# Substitutions in a nanobody against a ferredoxin domain protein

The target is a (2Fe-2S) ferredoxin domain-containing protein from an Armatimonadota bacterium.

Target sequence: MVDVRVCVGSSCHLRGGAKTLKLLHTLINDAGVQGQVSLRADLCLASCLGAPNVLVDGEPFGGVTPDRAEDFFRERILPKVRNGVGAGDRLD

Starting nanobody, numbered sequentially: QLQLVESGGGLVQAGGSLRLSCTASGSTDRMGWFRQGPGKEREFVAVINYSGTKTYYVDSVKGRFTISRDNAKNTLYLQMNSLKSEDTAVYYCAAIDRYYTTNFYWGKGTRVTVSS

Computed backbone of the complex, before any changes:
């Protein structure tokens, strides 16, 4: 299960965090991986440097604007679901 | 749909105190306070987890503000002491839905004015 949290509770929110959340929700469903990704909103405590912020398995990523959401999904979320890095298993 | 209603704002002299409340129409998970001062972006003030055991504050309010919650009443609080003119803002309650964790909500805000 890949844990994805999108910050919606700061100036990051005003810069598209809510829209990024909705786009990631759609991308997860369209890729058929909703059973393997836990997506949630968060009132983030982390710095809003390079907002919007997204956490993937606790690792923070900045600048995840709505126009970058698809590339972010393909680069940072989808490989963790499909490749099973390390043990040769797709799932943790 | 979950609604958040803030109250307790008003005019207060510097050094004074106010207590803000935010009542939710249903169950909430993480809740927080944000504020927007004149000509500024909305900024983080404080956040509290569901059980009330973990809290976090922006540095400028540490030691002066206390966030708390009463889950039986679906209510979030902010006790604001030693108020400064810089604390003048509209204060917003925010919450994540208890069960549908991609759902989040904002209140309409309550105005706090700190006069010198």

Every structure and outcome here is computed, and none is measured.

## Mutant 1

How does the binder fare with leucine in place of Ala94 and lysine in place of Ile96?

Result: It ranks lower than the start, which remains the incumbent. Both original residues touch target Leu43, and Ile96 also meets target Ala41 and Asp42. The mutant cannot be placed reliably, so crowding and a buried charge are only possible explanations.

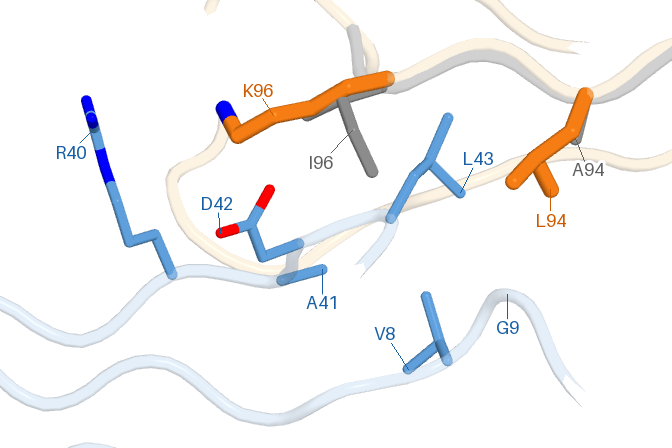
Binder Leu94 and Lys96 overlaid on the earlier pose near target Ala41 and Leu43, with old side chains gray, new ones orange and target residues blue. Throughout, dashed lines are the polar contacts of just the one model drawn; the discussion ignores those that don't recur across predictions.

## Mutant 2

What does leucine in place of both Thr101 and Thr102 do for the binder?

Result: Predicted affinity rises, and this mutant becomes the incumbent. Position 101 still rests against target Arg40 and keeps its backbone-to-backbone hydrogen bond with target Ala41. Leu102 retains target Leu21 and Leu39 while adding His25 and Arg40, suggesting that a larger nonpolar side chain fills this patch better. Elsewhere, binder Asp29 gains a salt bridge to target Arg40, while binder Phe104 loses target Ala41.

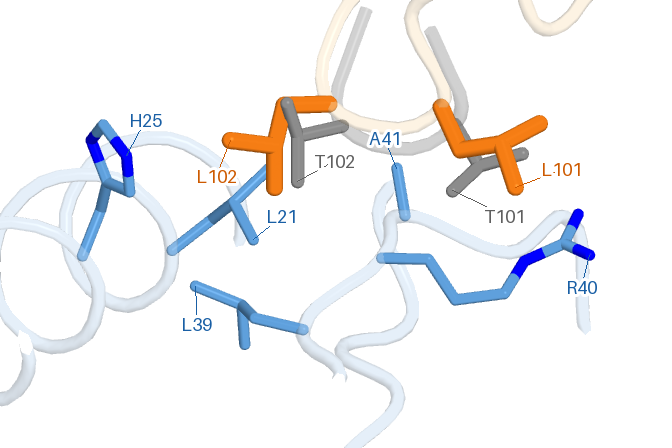
Binder Leu101 and Leu102 with target Leu21, His25, Leu39 and Arg40.

## Mutant 3

What if the binder carries methionine in place of Ile96 and tryptophan in place of Leu101?

Result: It comes out far behind in the prediction. The replaced residues lie along the target from Arg40 to Leu43. Longer or bulkier side chains may fit poorly there, but the mutant's placement is uncertain.

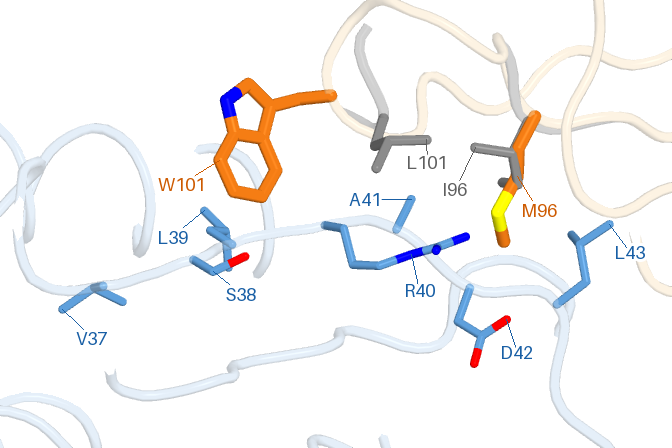
Binder Met96 and Trp101 overlaid on the earlier pose, with target Arg40 to Leu43.

## Mutant 4

How does the binder rank with asparagine in place of Arg30 and glutamate in place of Leu101?

Result: It ranks far lower. Arg30 forms a salt bridge with target Asp42, which asparagine cannot do. Glutamate might seem a partner for target Arg40, but leucine's nonpolar contact may matter more. No dependable complex emerges to settle this.

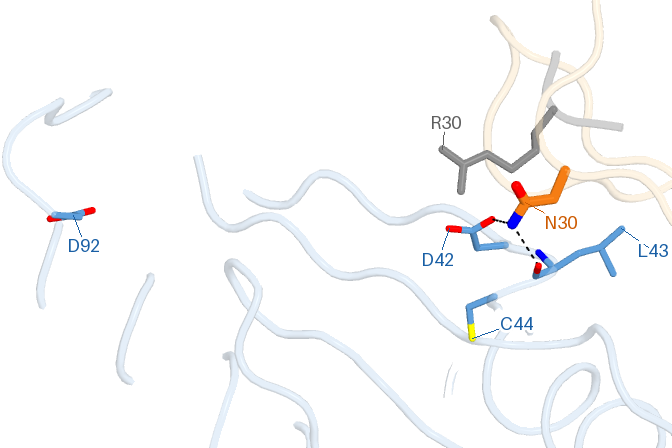
Binder Asn30 with target Asp42, Leu43 and Cys44.

## Mutant 5

What follows from alanine in place of Arg30 and asparagine in place of Tyr100 in the binder?

Result: The pair is computed to be favorable and is carried forward. Ala30 only grazes target Leu43, giving up the salt bridge to target Asp42 but also removing a positive charge near target Arg5. Relief of that repulsion may help. Position 100 has no persistent target contact before or after, and its share is unknown.

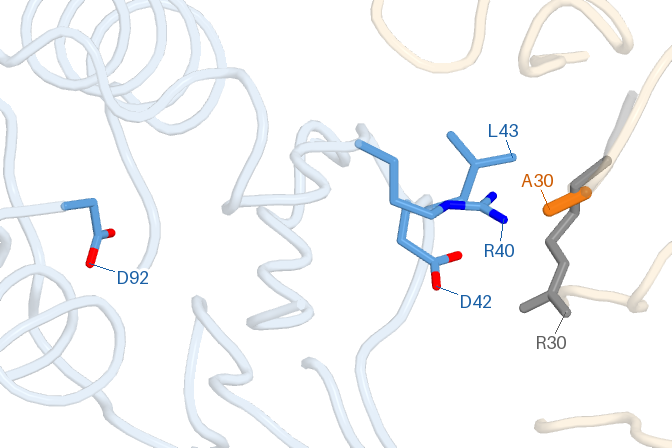
Binder Ala30 with target Arg40, Asp42 and Leu43.

## Mutant 6

Where does the binder stand with methionine in place of Ile96 and valine in place of Leu102?

Result: Predicted affinity falls sharply. In the incumbent, Ile96 meets target Ala41 and Leu43, while Leu102 reaches target Leu21, His25 and Leu39. Valine may be too short and methionine too flexible, though the new contacts are unresolved.

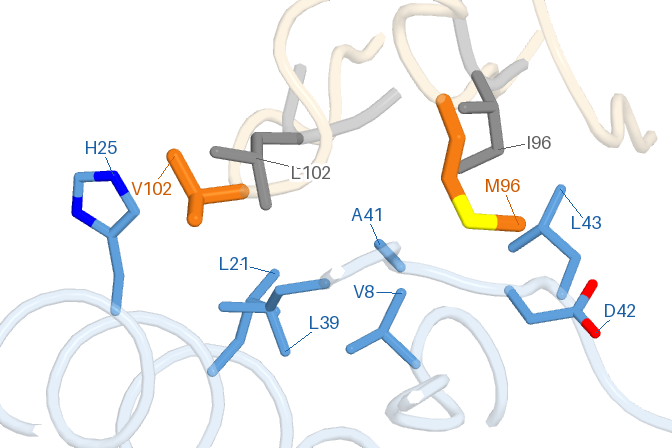
Binder Met96 and Val102 with target Leu21, His25, Leu39 and Leu43.

## Mutant 7

How does the binder respond to tyrosine in place of Ala30 and glutamine in place of Leu101?

Result: The substitutions are computed to be strongly unfavorable. A large ring replaces a methyl group beside target Leu43, and a polar amide replaces the leucine against target Arg40. Either could disturb the fit, and there is no trustworthy pose to distinguish them.

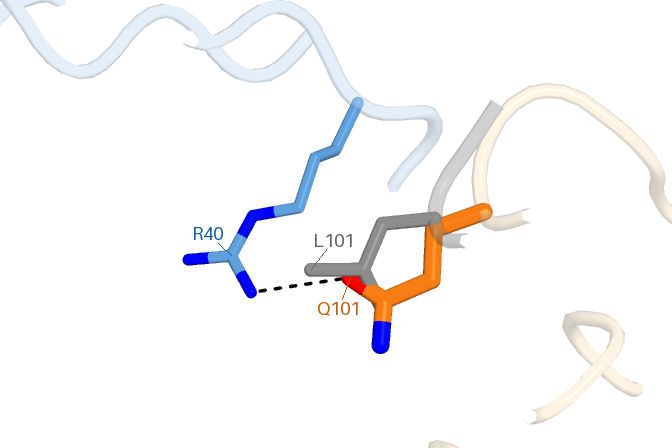
Binder Gln101 with target Arg40.

## Mutant 8

What happens with glutamine in place of Asp29 and tyrosine in place of Phe104 in the binder?

Result: This mutant ranks far below the incumbent. Glutamine lacks the charge for the salt bridge to target Arg40. Tyrosine brings a hydroxyl to a ring that sits among target Val8, Ala18 and Leu21, where it may lack a hydrogen-bond partner. How the mutant would sit is unclear.

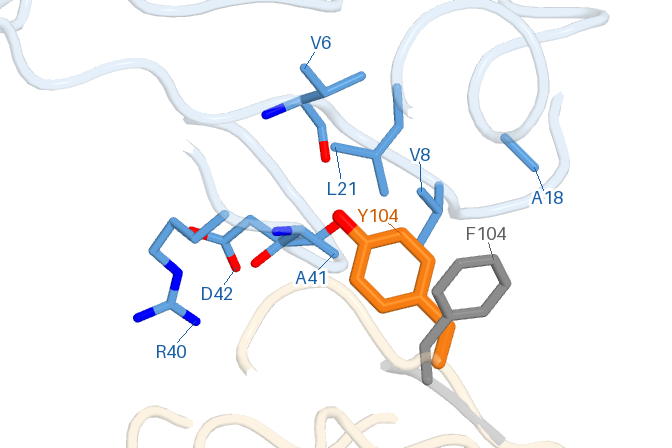
Binder Tyr104 overlaid on the earlier pose, with target Val8, Ala18 and Leu21.

## Mutant 9

What do glutamate in place of Tyr56 and aspartate in place of Leu101 do to the binder?

Result: They put it far behind in the prediction. Tyr56 leans on target Ala46, and Leu101 on target Arg40. Carboxylates are costly to pull out of water and may replace these contacts poorly, although no reliable structure confirms this.

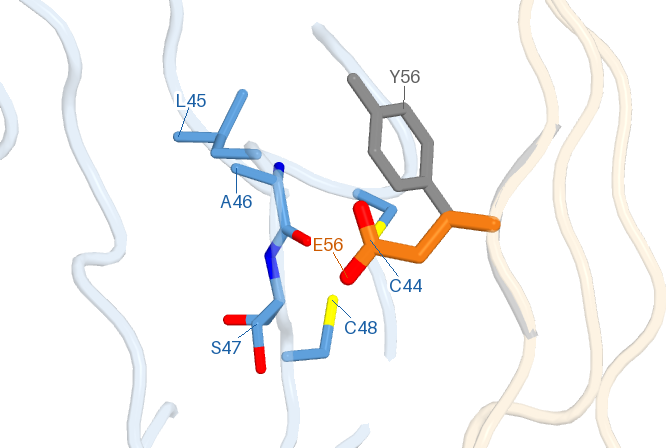
Binder Glu56 overlaid on the earlier pose, with target Leu45 and Ala46.

## Mutant 10

How does the binder fare with lysine in place of Val47 and aspartate in place of Leu102?

Result: Predicted affinity falls steeply. Val47 touches target Leu43 and Cys44; lysine loses Cys44 but adds a hydrogen bond to the Leu43 backbone and a salt bridge to target Asp42. Asp102 hydrogen-bonds to target His25 and keeps Leu39, but loses Leu21. Binder Glu41 and Phe104 also gain contacts. The new bonds probably fail to repay the cost of putting charges on nonpolar surfaces.

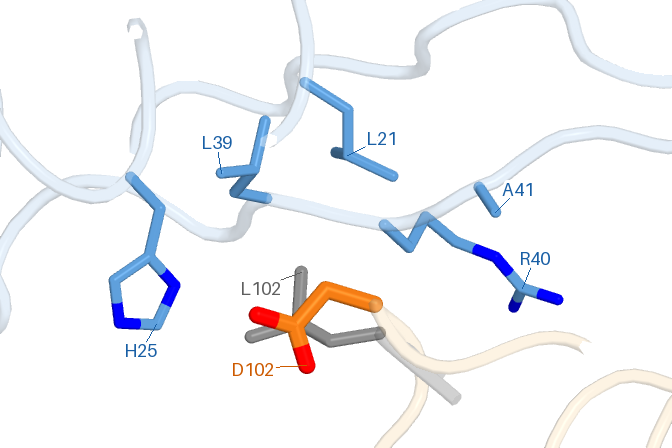
Binder Asp102 with target Leu21, His25 and Leu39.

## Mutant 11

What if the binder has tryptophan in place of Leu101 and serine in place of Leu102?

Result: It ranks much lower. Serine is probably too small and polar to cover target Leu21, His25 and Leu39, and tryptophan may crowd target Arg40. Both ideas rest on the incumbent's contacts, since the mutant's are uncertain.

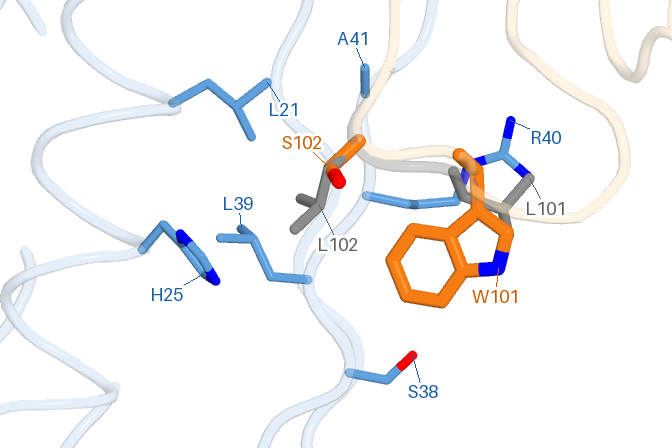
Binder Trp101 and Ser102 overlaid on the earlier pose, with target Leu21, Leu39 and Arg40.

## Mutant 12

What comes of lysine in place of Ala30 and histidine in place of Leu102 in the binder?

Result: The combination is computed to be highly unfavorable. Lys30 forms a salt bridge with target Asp42 but returns a positive charge near target Arg5, and binder Asp29 loses its bridge to target Arg40. His102 keeps target His25 and Leu39 but, like aspartate, misses Leu21. Either substitution could be responsible.

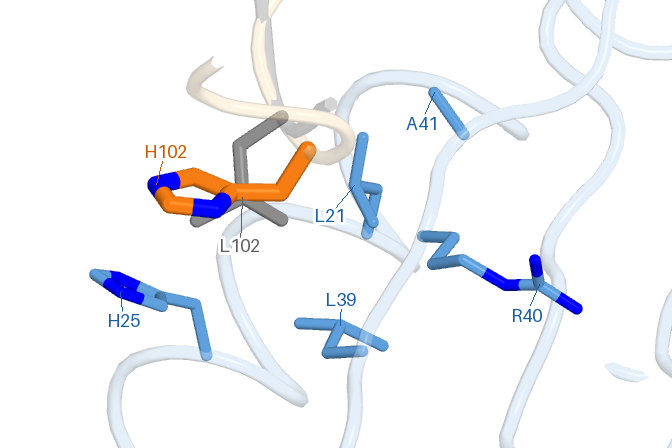
Binder His102 with target Leu21, His25 and Leu39.

## Mutant 13

How does the binder rank with aspartate in place of Met31 and tryptophan in place of Ala95?

Result: It ranks far lower. Both original residues merely brush target Leu43, and the mutant has no dependable placement, so contacts do not explain the outcome. Added charge and bulk may disturb the nanobody's own fold.

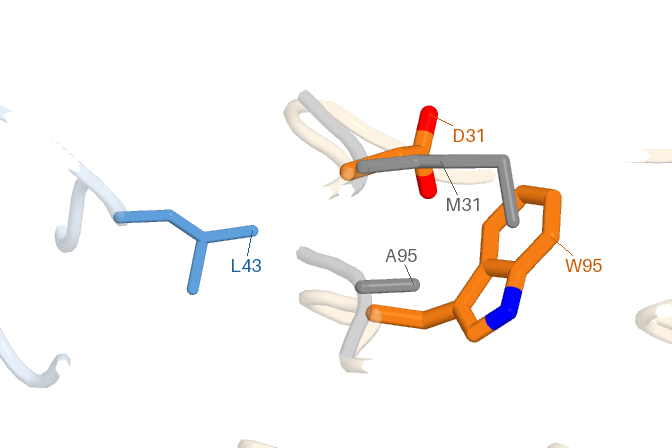
Binder Asp31 and Trp95 overlaid on the earlier pose, with target Leu43.

## Mutant 14

What happens with glutamine in place of Ala30 and valine in place of Ala94 in the binder?

Result: This mutant comes out ahead in the prediction and becomes the incumbent. Where alanine only grazes target Leu43, Gln30 rests against it and hydrogen-bonds to its backbone and to target Asp42, without bringing a charge near target Arg5. Val94 keeps the contact with target Leu43 and may fill the space more snugly. Their contributions cannot be separated.

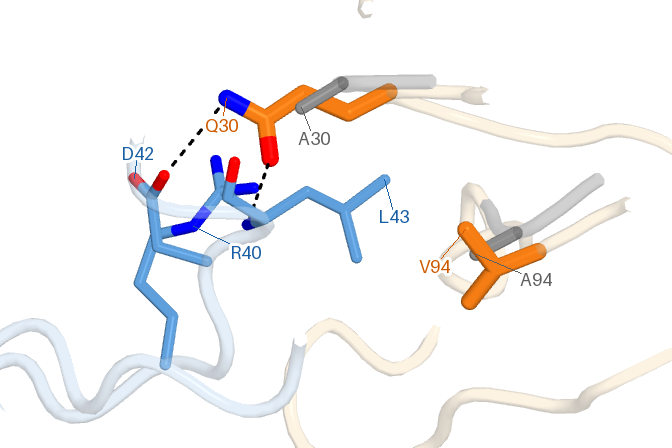
Binder Gln30 and Val94 with target Arg40, Asp42 and Leu43.

## Mutant 15

How does the binder respond to methionine in place of Gln30 and isoleucine in place of Leu102?

Result: Its predicted affinity falls. Met30 still touches target Leu43 but makes neither of glutamine's hydrogen bonds. Ile102 keeps target Leu21, His25 and Leu39 but loses Arg40, so side-chain shape may matter too.

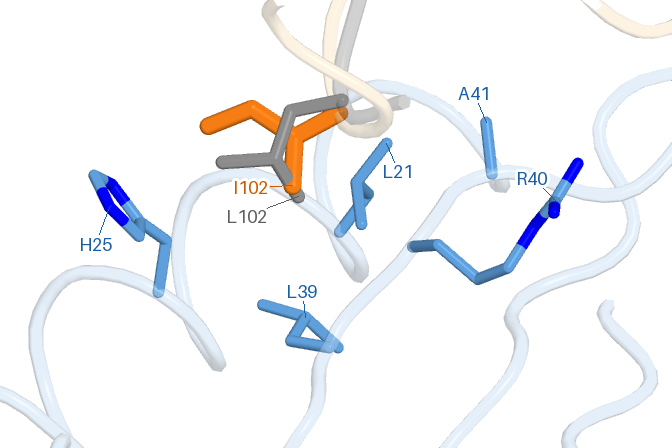
Binder Ile102 with target Leu21, His25, Leu39 and Arg40.

## Mutant 16

Where does the binder stand with valine in place of Ile96 and isoleucine in place of Phe104?

Result: It comes out behind in the prediction. Val96 retains target Leu43 but loses Ala41 and Asp42. Ile104 retains target Val8 and Ala41 but loses Ala18. Both stay nonpolar, which suggests that lost reach is the cost.

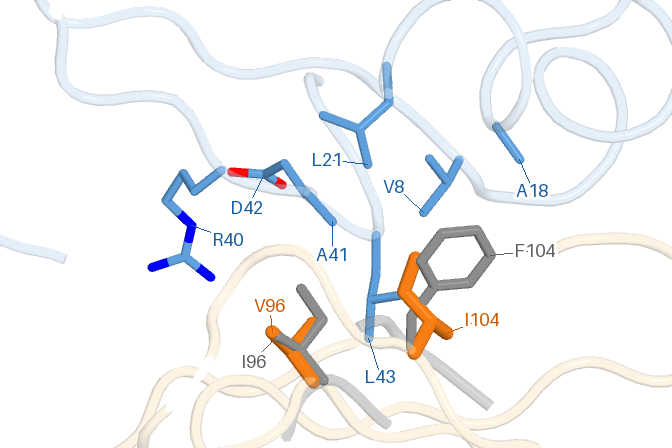
Binder Val96 and Ile104 with target Val8, Ala18, Ala41 and Leu43.

## Mutant 17

What do tyrosine in place of Leu101 and valine in place of Phe104 do to the binder?

Result: They are computed to be unfavorable. Tyr101 preserves the contact with target Arg40 and the backbone hydrogen bond to target Ala41. Val104 keeps target Val8 but loses Ala18 and Ala41, making it the likelier cause.

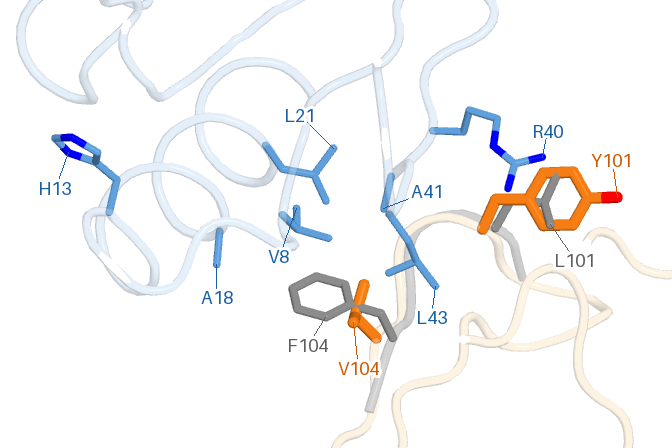
Binder Tyr101 and Val104 with target Val8, Ala18, Arg40 and Ala41.

## What this target wants from a binder

The best design overall is mutant 14, which differs from the start by Gln30, Val94, Asn100, Leu101 and Leu102. It ranks far higher than the start, and its interface is predicted with moderate confidence.

Final sequence: QLQLVESGGGLVQAGGSLRLSCTASGSTDQMGWFRQGPGKEREFVAVINYSGTKTYYVDSVKGRFTISRDNAKNTLYLQMNSLKSEDTAVYYCVAIDRYNLLNFYWGKGTRVTVSS

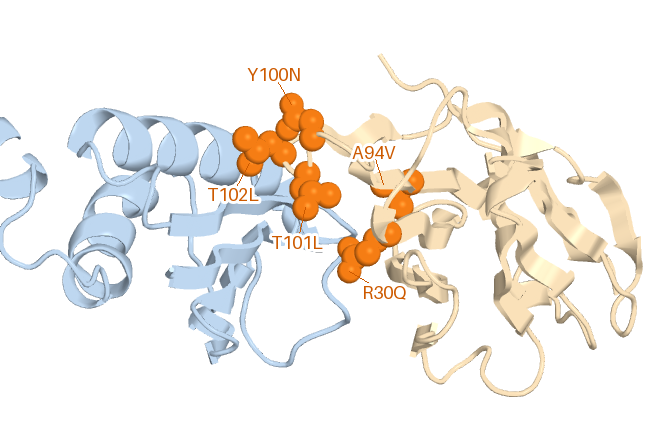
The final complex, with the target pale blue, the binder pale orange and side chains that differ from the start as orange spheres.

The predictions favor nonpolar side chains of suitable size. Binder Val47, Val94 and Ile96 gather around target Leu43, while binder Phe44 and Tyr56 cover target Leu45. Binder Leu102 spans the target's helix at Leu21 and His25 and its strand at Leu39 and Arg40. The ring of binder Phe104 reaches target Val8, Ala18 and Ala41.

They also favor a few polar links: an acid at binder position 29 for target Arg40, and neutral glutamine at 30 for target Asp42 and the Leu43 backbone. Binder Leu101 lies against target Arg40 while its backbone pairs with target Ala41.

The predictions disfavor mutants with a positive charge at binder position 30, a charge at 47, 56, 96, 101 or 102, smaller side chains at 96, 102 or 104, or tryptophan at 101. Because every substitution comes paired with another, each single-position preference remains an inference.